Substitutions in an antibody Fv directed at ribosomal protein uS10

The target is the bacterial small ribosomal subunit protein uS10: MATKPTTKKTTKKDEVQASKVRIVVRSFDYTIIDEAAKAIVETAERNGSMVSGPVPMPTKIKKFTVNRSFFVNKDARDQYEMRTHKRLIDIKEPTPKTIESLQNLHLPGGVEVEIKMI

The starting Fv, numbered sequentially along each chain: VH: QVQLVQSGAEVQKPGASVKVSCKASGYTLTIASYNWVRQATGQGLEWMGWMGVQNSLKGYAQKFQGRVTLTRNTSISTAYMELTSLRSEDTAVYYCATTLKSLSGSIFALHYWGQGTLVTVSS VL: DIQLTQSPSSLSASVGDSVTITCRASQGIDDYLAWYQQRPGKVPEVLIYAASNLQSGVPSRFSGSGSGTDFTLTISSLQPEDVATYYCQKNLFFFVTFGQGTRLEIK

Predicted complex (target, then binder):
């Protein structure tokens, strides 16, 4: 909260500070992450909060190679990927009811959700 | 009634990590979140972060972002706090504490506290 | 983030006195404030939640009031077992802050 607004022109775009909560959703499974993101957005909107997102972020890809001769497909090596999908959801001026509903929301397994204060 | 029992005291060297457990018993279905709070000798209470029970929601105090990891195992009603890159100023008693599922306002207070776990960081 | 400042930092009073401890938030927090008692050598225990609601099992001589930025904890008719450090705590959107504490002693 801004307790001391700067007395500039009334059209200054950043004059009023509002509480904003950022929700960071991560999962290895893009279908699960989109289901979770949708549930979070719907819950916040149902409880009257203004929501921005979900915003997809660059997928984090970690690659590793398994050197095993008994893998019969194609080359003598197999490459494996681990993909971490990420979505951002911003809730502007969240209400206590929104937060309580999010706490009780059922989300699919394999999803990690972090709440950040901005 | 909820009871929280924490793992025993730890002595660690600078640069190491520590993982403290917090096992809940009693009416554990009423727990909404686990919170972690520390207190150095003769000092006040310092909140570290929280983790929800119903889903995987969590958040960290800015001071501990990047050094603390909160996890839980719901099948055994146990929460964990891991703090890495320990330094001497991390010497403190670490508490777990719970919020409860609320019909009105109680969700915002830490109603039950564990007995505390002393973590000492010294060379 | 939101800071909580308690006043006084310490106080000494006699059994039977009425004492008041204040907590001031740097920003408005509605009634999302709790009070805790930590007796010497013990873990903290909640006394008051949502600014004014008395926790079950807490003596009625404890009361809380306030909203917005200014909050008070009042102990009417102080008892010897009330020797403790008292903390206020805000919980706004699951982010917790404690006041610095107020040490209460008996003369």
């Amino acid at each position: 909260m801004a307790t001391k607004p700067t007395t500039k022109k009334t059209t200054k775009k950043d004059e009023v500070q509002a509480s904003k909560v950022r929700i960071v959703v991560r999962s290895f499974d893009y279908t699960i992450i989109d289901e979770a993101a949708k549930a979070i957005v719907e819950t916040a909107e149902r409880n009257g909060s203004m929501v921005s997102g979900p915003v997809p972020m660059p997928t984090k890809i970690k690659k590793f190679t398994v050197n095993r001769s008994f893998f019969v497909n194609k080359d003598a090596r197999d490459q494996y990927e681990m993909r971490t999908h990420k979505r951002l959801i911003d809730i502007k001026e969240p209400t206590p009811k929104t937060i309580e509903s999010l706490q009780n929301l059922h989300l699919p397994g394999g999803v990690e959700v972090e709440i950040k204060m901005i | 009634q909820v009871q929280l029992v924490q793992s025993g005291a730890e002595v660690q060297k600078p640069g190491a990590s520590v993982k403290v457990s917090c096992k809940a018993s009693g009416y554990t279905l009423t727990i909404a979140s686990y919170n972690w709070v520390r207190q150095a000798t003769g000092q006040g209470l310092e909140w570290m972060g929280w983790m929800g029970v119903q889903n995987s929601l969590k958040g960290y105090a800015q001071k501990f972002q990047g050094r603390v990891t909160l996890t839980r195992n719901t099948s055994i009603s146990t929460a964990y706090m891991e703090l890495t890159s320990l330094r001497s100023e991390d010497t403190a008693v670490y508490y777990c504490a719970t919020t409860l599922k609320s019909l009105s306002g109680s969700i915002f207070a830490l109603h039950y506290w564990g007995q505390g776990t002393l973590v000492t960081v010294s060379s | 983030d939101i800071q909580l400042t308690q006043s006084p930092s310490s106080l000494s009073a006699s059994v039977g006195d009425s004492v008041t401890i204040t907590c001031r938030a740097s920003q408005g927090i509605d009634d999302y404030l709790a009070w805790y008692q930590q007796r010497p050598g013990k873990v903290p225990e909640v006394l008051i939640y949502a600014a004014s609601n008395l926790q079950s099992g807490v003596p009625s001589r404890f009361s809380g009031s306030g909203s917005g930025t200014d909050f008070t904890l009042t102990i009417s008719s102080l008892q010897p077992e009330d020797v403790a450090t008292y903390y206020c705590q805000k919980n706004l959107f699951f982010f917790v802050t404690f006041g610095q504490g107020t040490r209460l002693e008996i003369k």

All structures and outcomes here are computed predictions, and none has been checked by experiment.

Problem: What does heavy A32G+L57N, in CDR-H1 and CDR-H2, do to the starting design?

Solution: It brings a large predicted loss. Heavy A32 only grazes target Q103 in the parent, while heavy L57 rests against target L102, V113 and I115. The variant has no reliable pose. A polar amide probably suits that hydrophobic patch poorly, though the glycine may also contribute.

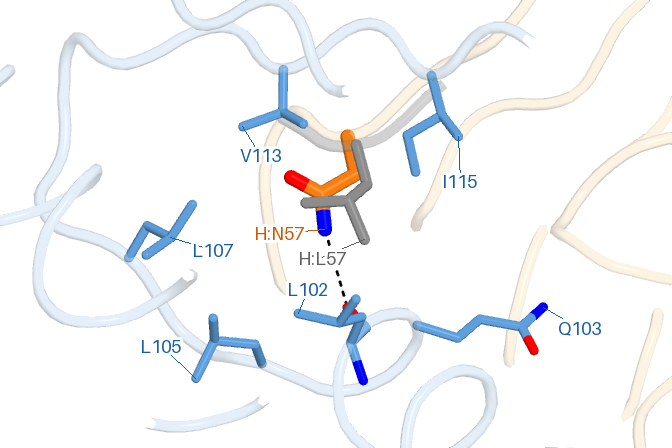
Heavy L57N near target L102, V113 and I115, with the old side chain gray, the new one orange and target residues blue. Here and below, any dashes link polar atoms that lie close in one sampled model; the text counts only contacts that most of the models share.

Problem: How does light F93N, in CDR-L3, fare?

Solution: Computed binding goes up, and this variant becomes the parent. The phenylalanine lies against target V21, P94, I99 and M117, whereas the asparagine hydrogen bonds to target S19. The pose shifts, bringing light F94 onto target V21 and taking heavy Q54 off target N104. The smaller polar residue may let the loop settle more comfortably.

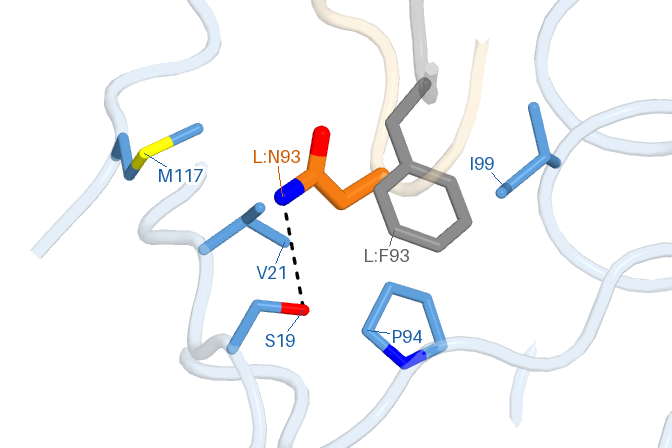
Light F93N with target S19, V21, P94, I99 and M117.

Problem: What follows from heavy N55L with light Y32R, in CDR-H2 and CDR-L1?

Solution: The modelled interface deteriorates sharply. Heavy N55 hydrogen bonds to the backbone of target L102, Q103 and L105, where a helix ends. Leucine cannot make those bonds and keeps only a contact with target L107, and heavy S56, L57 and K58 lose contacts too. Light R32 meets target P96 as the tyrosine did, so suspicion falls mainly on the leucine.

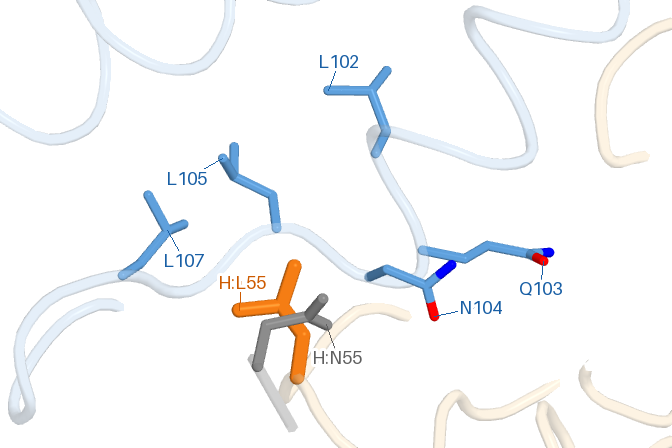
Heavy N55L beside target L102, Q103, L105 and L107.

Problem: Does light G28E, in CDR-L1, make a difference?

Solution: Computed binding is about the same, and the parent stays. Neither glycine nor glutamate makes lasting contact with the target.

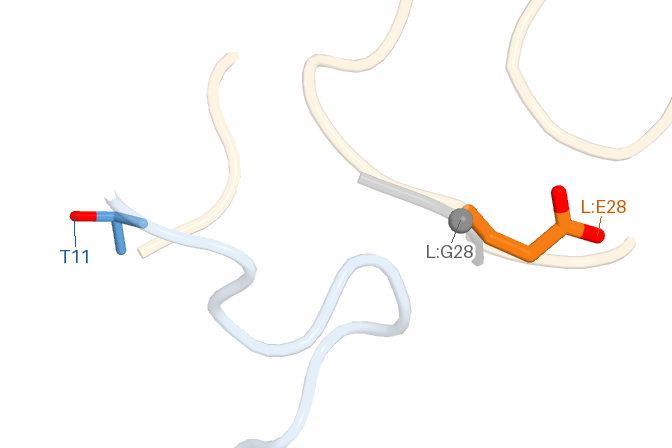
Light G28E and target T11.

Problem: What happens with heavy N55D alone?

Solution: It is computed to be strongly unfavorable. The backbone hydrogen bonds disappear, and the aspartate merely brushes target L102 through L105. Aspartate has nearly the shape of asparagine but cannot donate hydrogen bonds, and its charge would face the carbonyl oxygens at the helix end. A missing donor would explain the leucine result as well.

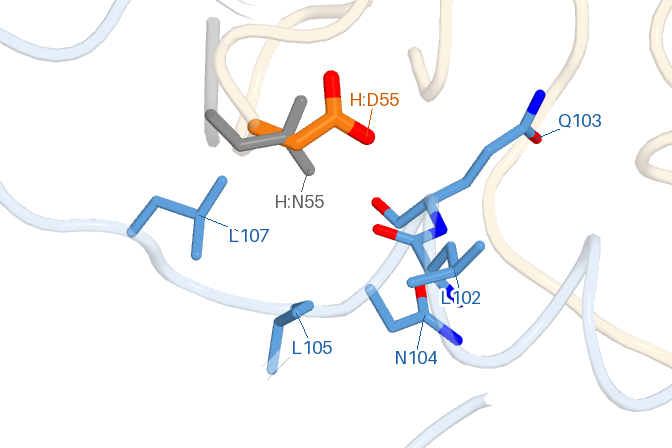
Heavy N55D beside target L102, Q103, N104 and L105.

Problem: How does heavy S56T+K58R, both in CDR-H2, compare with the parent?

Solution: The modelled interface improves, and both substitutions are carried forward. Like serine, threonine hydrogen bonds to target V111 and V113, and it also packs against target E112. Arginine keeps lysine's salt bridge to target E112 and its backbone pairing with V113 and I115, and now leans on E114. Elsewhere, heavy Q54 regains target N104 and heavy L57 reaches target Q103, while heavy W50 leaves target I115 and heavy N55 loses its bond to Q103. The pair plausibly fits the target strand more snugly, but their shares cannot be separated.

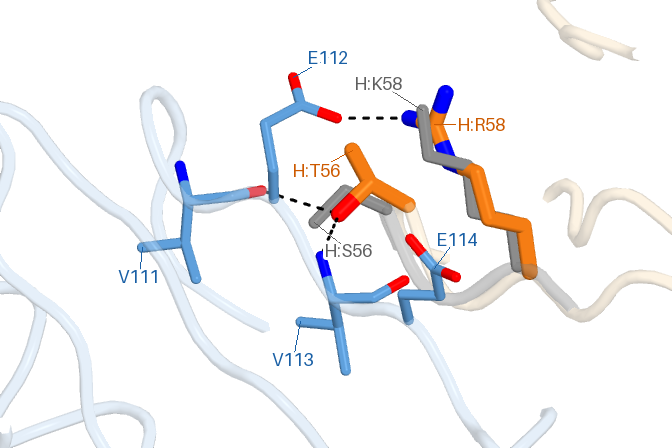
Heavy S56T+K58R along target V111, E112, V113 and E114.

Problem: What comes of heavy L57V with light L92V, in CDR-H2 and CDR-L3?

Solution: The result is a predicted loss. Heavy V57 holds target V113 and I115 but no longer reaches L102 or Q103, and light V92 has only a faint contact with target P96, where leucine sat firmly. Valine seems too short at one or both sites, despite new contacts from heavy W50 and light Q27.

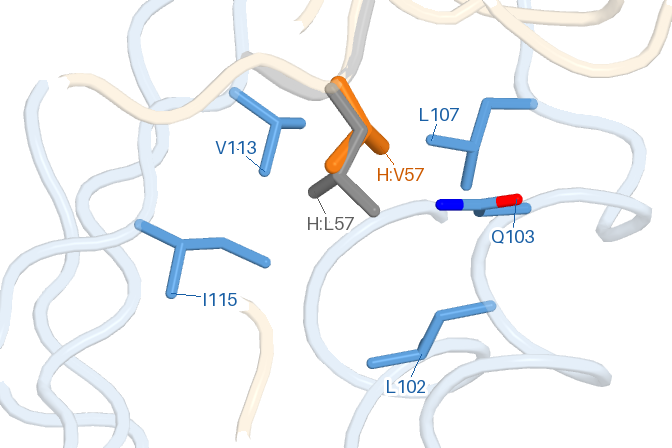
Heavy L57V with target L102, Q103, V113 and I115.

Problem: What is the effect of light Y32N+F94N, in CDR-L1 and CDR-L3?

Solution: It gives a predicted gain, making this the new parent. Light N32 gives up the tyrosine's contact with target P96. Light F94 lay against target V21, P94, I99, L102 and I115; the asparagine keeps I99 and hydrogen bonds to target Q103. As the pose shifts, heavy I107 and F108 let go of the target, while heavy W50 settles on target I115, light L92 on target M117 and light N93 on target V21. The new bond and seating may outweigh the lost aromatic packing, though neither substitution is tested alone.

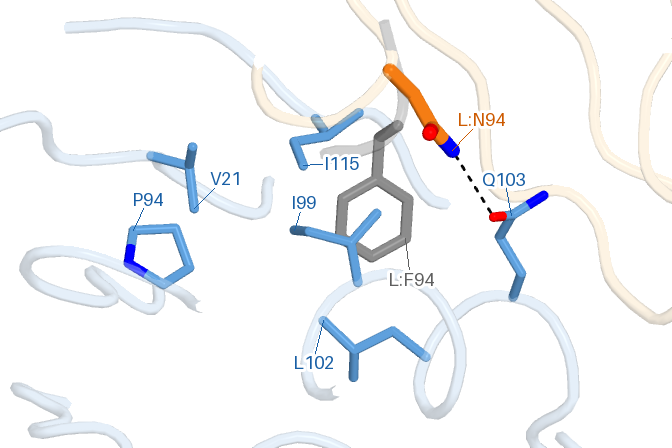
Light F94N with target V21, P94, I99, L102, Q103 and I115.

Problem: How does the interface respond to light L92E?

Solution: There is no clear predicted change, so the parent is kept. Glutamate lies against target M117 just as leucine does, perhaps using its methylene groups while the charge stays exposed.

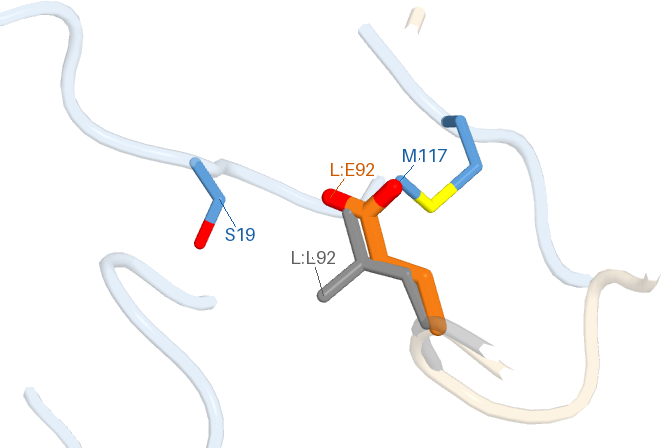
Light L92E near target S19 and M117.

Problem: What does heavy S104N+I107D, both in CDR-H3, do?

Solution: Computed binding goes down. Neither position has a persistent target contact before or after, yet the pose moves, light L92 and N93 lose target M117, and light N93 loses target V21. The effect is presumably indirect, and local contacts do not explain it.

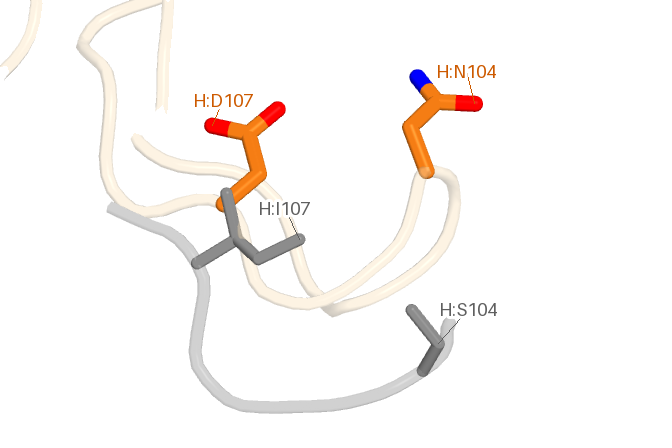
Heavy S104N+I107D, with the old binder laid onto the new pose and no target residue close enough to draw.

Problem: What does light G28E do in the current parent?

Solution: Computed binding again holds level, and the substitution is set aside. Glycine now skims target E15 and V16, and glutamate skims only E15, probably too loosely for the like charges to matter.

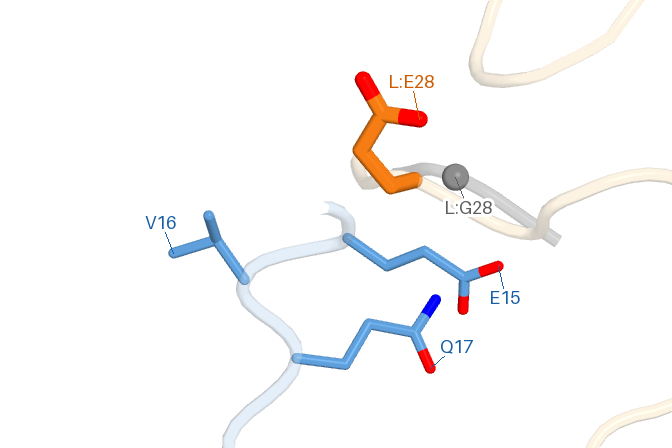
Light G28E near target E15, V16 and Q17.

Problem: How does heavy G105N in CDR-H3, together with light Y49N in the framework, fare?

Solution: The pair is computed to be unfavorable. Heavy position 105 loses a marginal contact with target E100, and light position 49 stays clear of the target. The pose shifts, with light L92 and N93 losing the same contacts as under heavy S104N+I107D. Either substitution might disturb the support of the binding loops, but the contacts cannot say which.

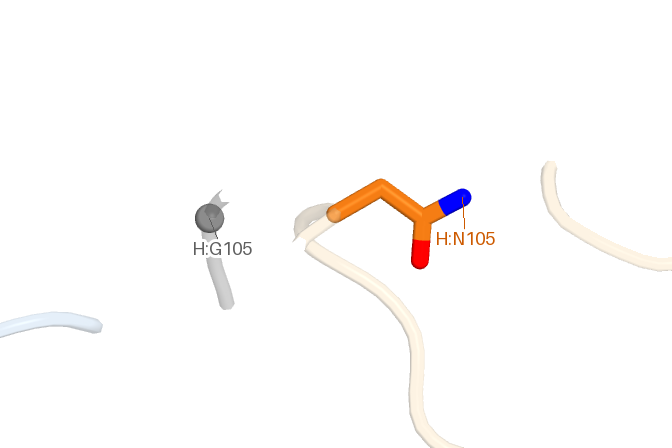
Heavy G105N, with no target residue close enough to draw.

Problem: What about heavy R58G+I107D?

Solution: Computed binding drops steeply, and no trustworthy pose emerges. Glycine removes the salt bridge to target E112, and its flexibility may loosen the backbone pairing with target V113 and I115. Heavy I107D, away from the target, also appeared in an earlier predicted loss and may share the blame.

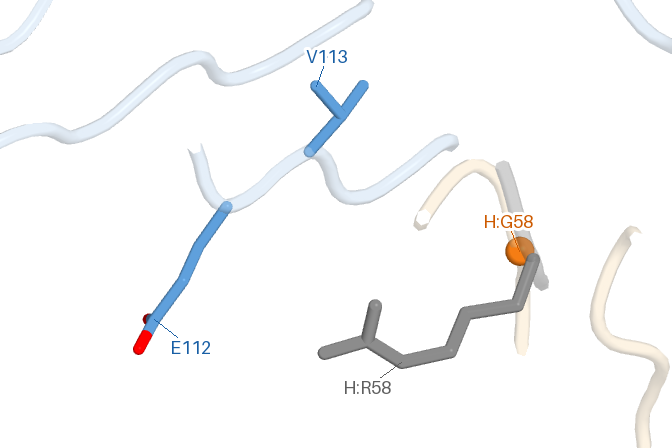
Heavy R58G with target E112 and V113.

Problem: What results from heavy L57E+S102N, in CDR-H2 and CDR-H3?

Solution: A large predicted loss follows, with the pose left uncertain. Heavy S102 has no regular target contact in the parent, whereas heavy L57 nestles among target L102, Q103, V113 and I115. Burying a charge there is the likelier cause, echoing the variant with asparagine at that position.

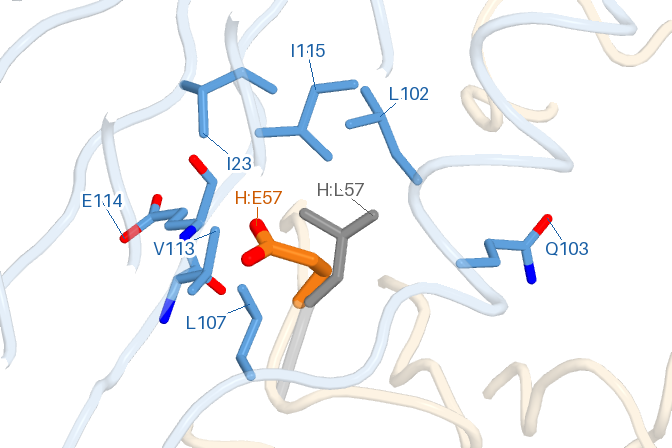
Heavy L57E laid onto the earlier design's pose, near target L102, Q103, V113 and I115.

Problem: Does heavy S104T alter anything?

Solution: It is computed to be roughly neutral and is not kept. Threonine just reaches target E100, which serine did not, and light Q27 gains a hydrogen bond to target Q17. These peripheral contacts apparently add little.

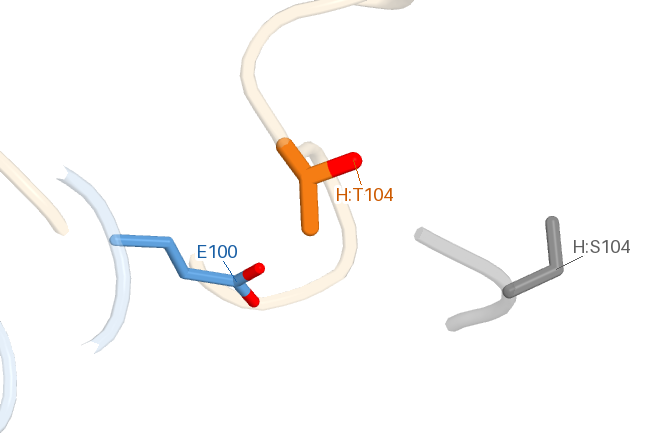
Heavy S104T near target E100, with the old binder laid onto the new pose.

Problem: How does heavy L57F+S104N turn out?

Solution: The modelled interface deteriorates. Phenylalanine keeps target L102, V113 and I115, drops Q103 and extends to I40 and L107. Heavy R58 gains target E114, but heavy N55 loses target L107. The ring may crowd its neighbor, although heavy S104N, still off the target, has now appeared in two predicted losses and could contribute.

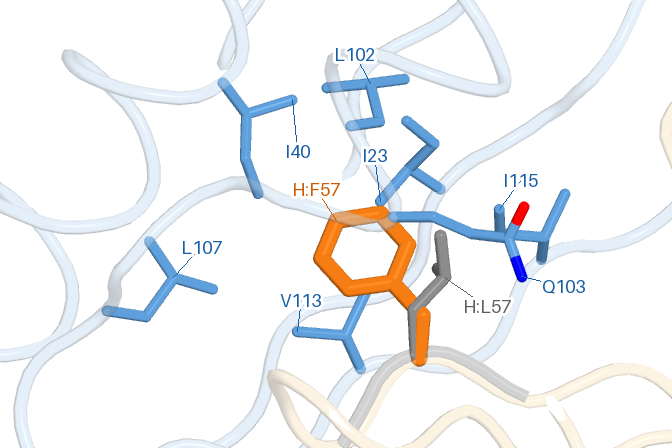
Heavy L57F with target I40, L102, L107, V113 and I115.

The best design carries heavy S56T+K58R and light Y32N+F93N+F94N, with a confidently modelled interface and a large predicted gain over the start: VH: QVQLVQSGAEVQKPGASVKVSCKASGYTLTIASYNWVRQATGQGLEWMGWMGVQNTLRGYAQKFQGRVTLTRNTSISTAYMELTSLRSEDTAVYYCATTLKSLSGSIFALHYWGQGTLVTVSS VL: DIQLTQSPSSLSASVGDSVTITCRASQGIDDNLAWYQQRPGKVPEVLIYAASNLQSGVPSRFSGSGSGTDFTLTISSLQPEDVATYYCQKNLNNFVTFGQGTRLEIK

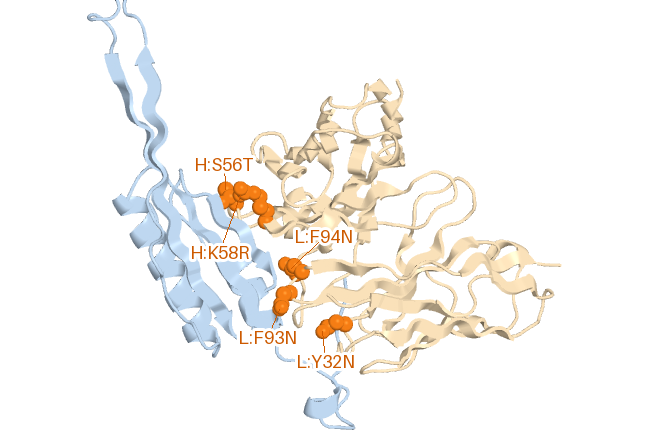
The final complex, with the target pale blue, the binder pale orange and side chains that differ from the start as orange spheres.

The predictions favor a binder whose CDR-H2 pairs with the target strand running from E112 to I115. Heavy position 55 wants asparagine, which bonds to the backbone of target L102 and L105. Heavy position 57 appears to want a medium hydrophobic side chain against target L102, V113 and I115, since every variant replacing its leucine fares worse, though always with a second substitution. Threonine at heavy 56 and arginine at heavy 58 are favored together, offering a hydroxyl to the target backbone and a positive charge to target E112.

In CDR-L3, the predictions prefer asparagine to phenylalanine at light 93, beside target V21, I99 and M117, and at light 94, near target Q103, the latter in company with light Y32N. Light F95, never varied, covers target I115, K116 and M117, while light 28 and 92 tolerate glutamate. The changes to avoid are losing the donor at heavy 55, placing polar or charged groups at heavy 57, and probably glycine at heavy 58. Asparagine or aspartate substitutions in CDR-H3 also call for caution, since they appear only in predicted losses, even where they make no contact with the target.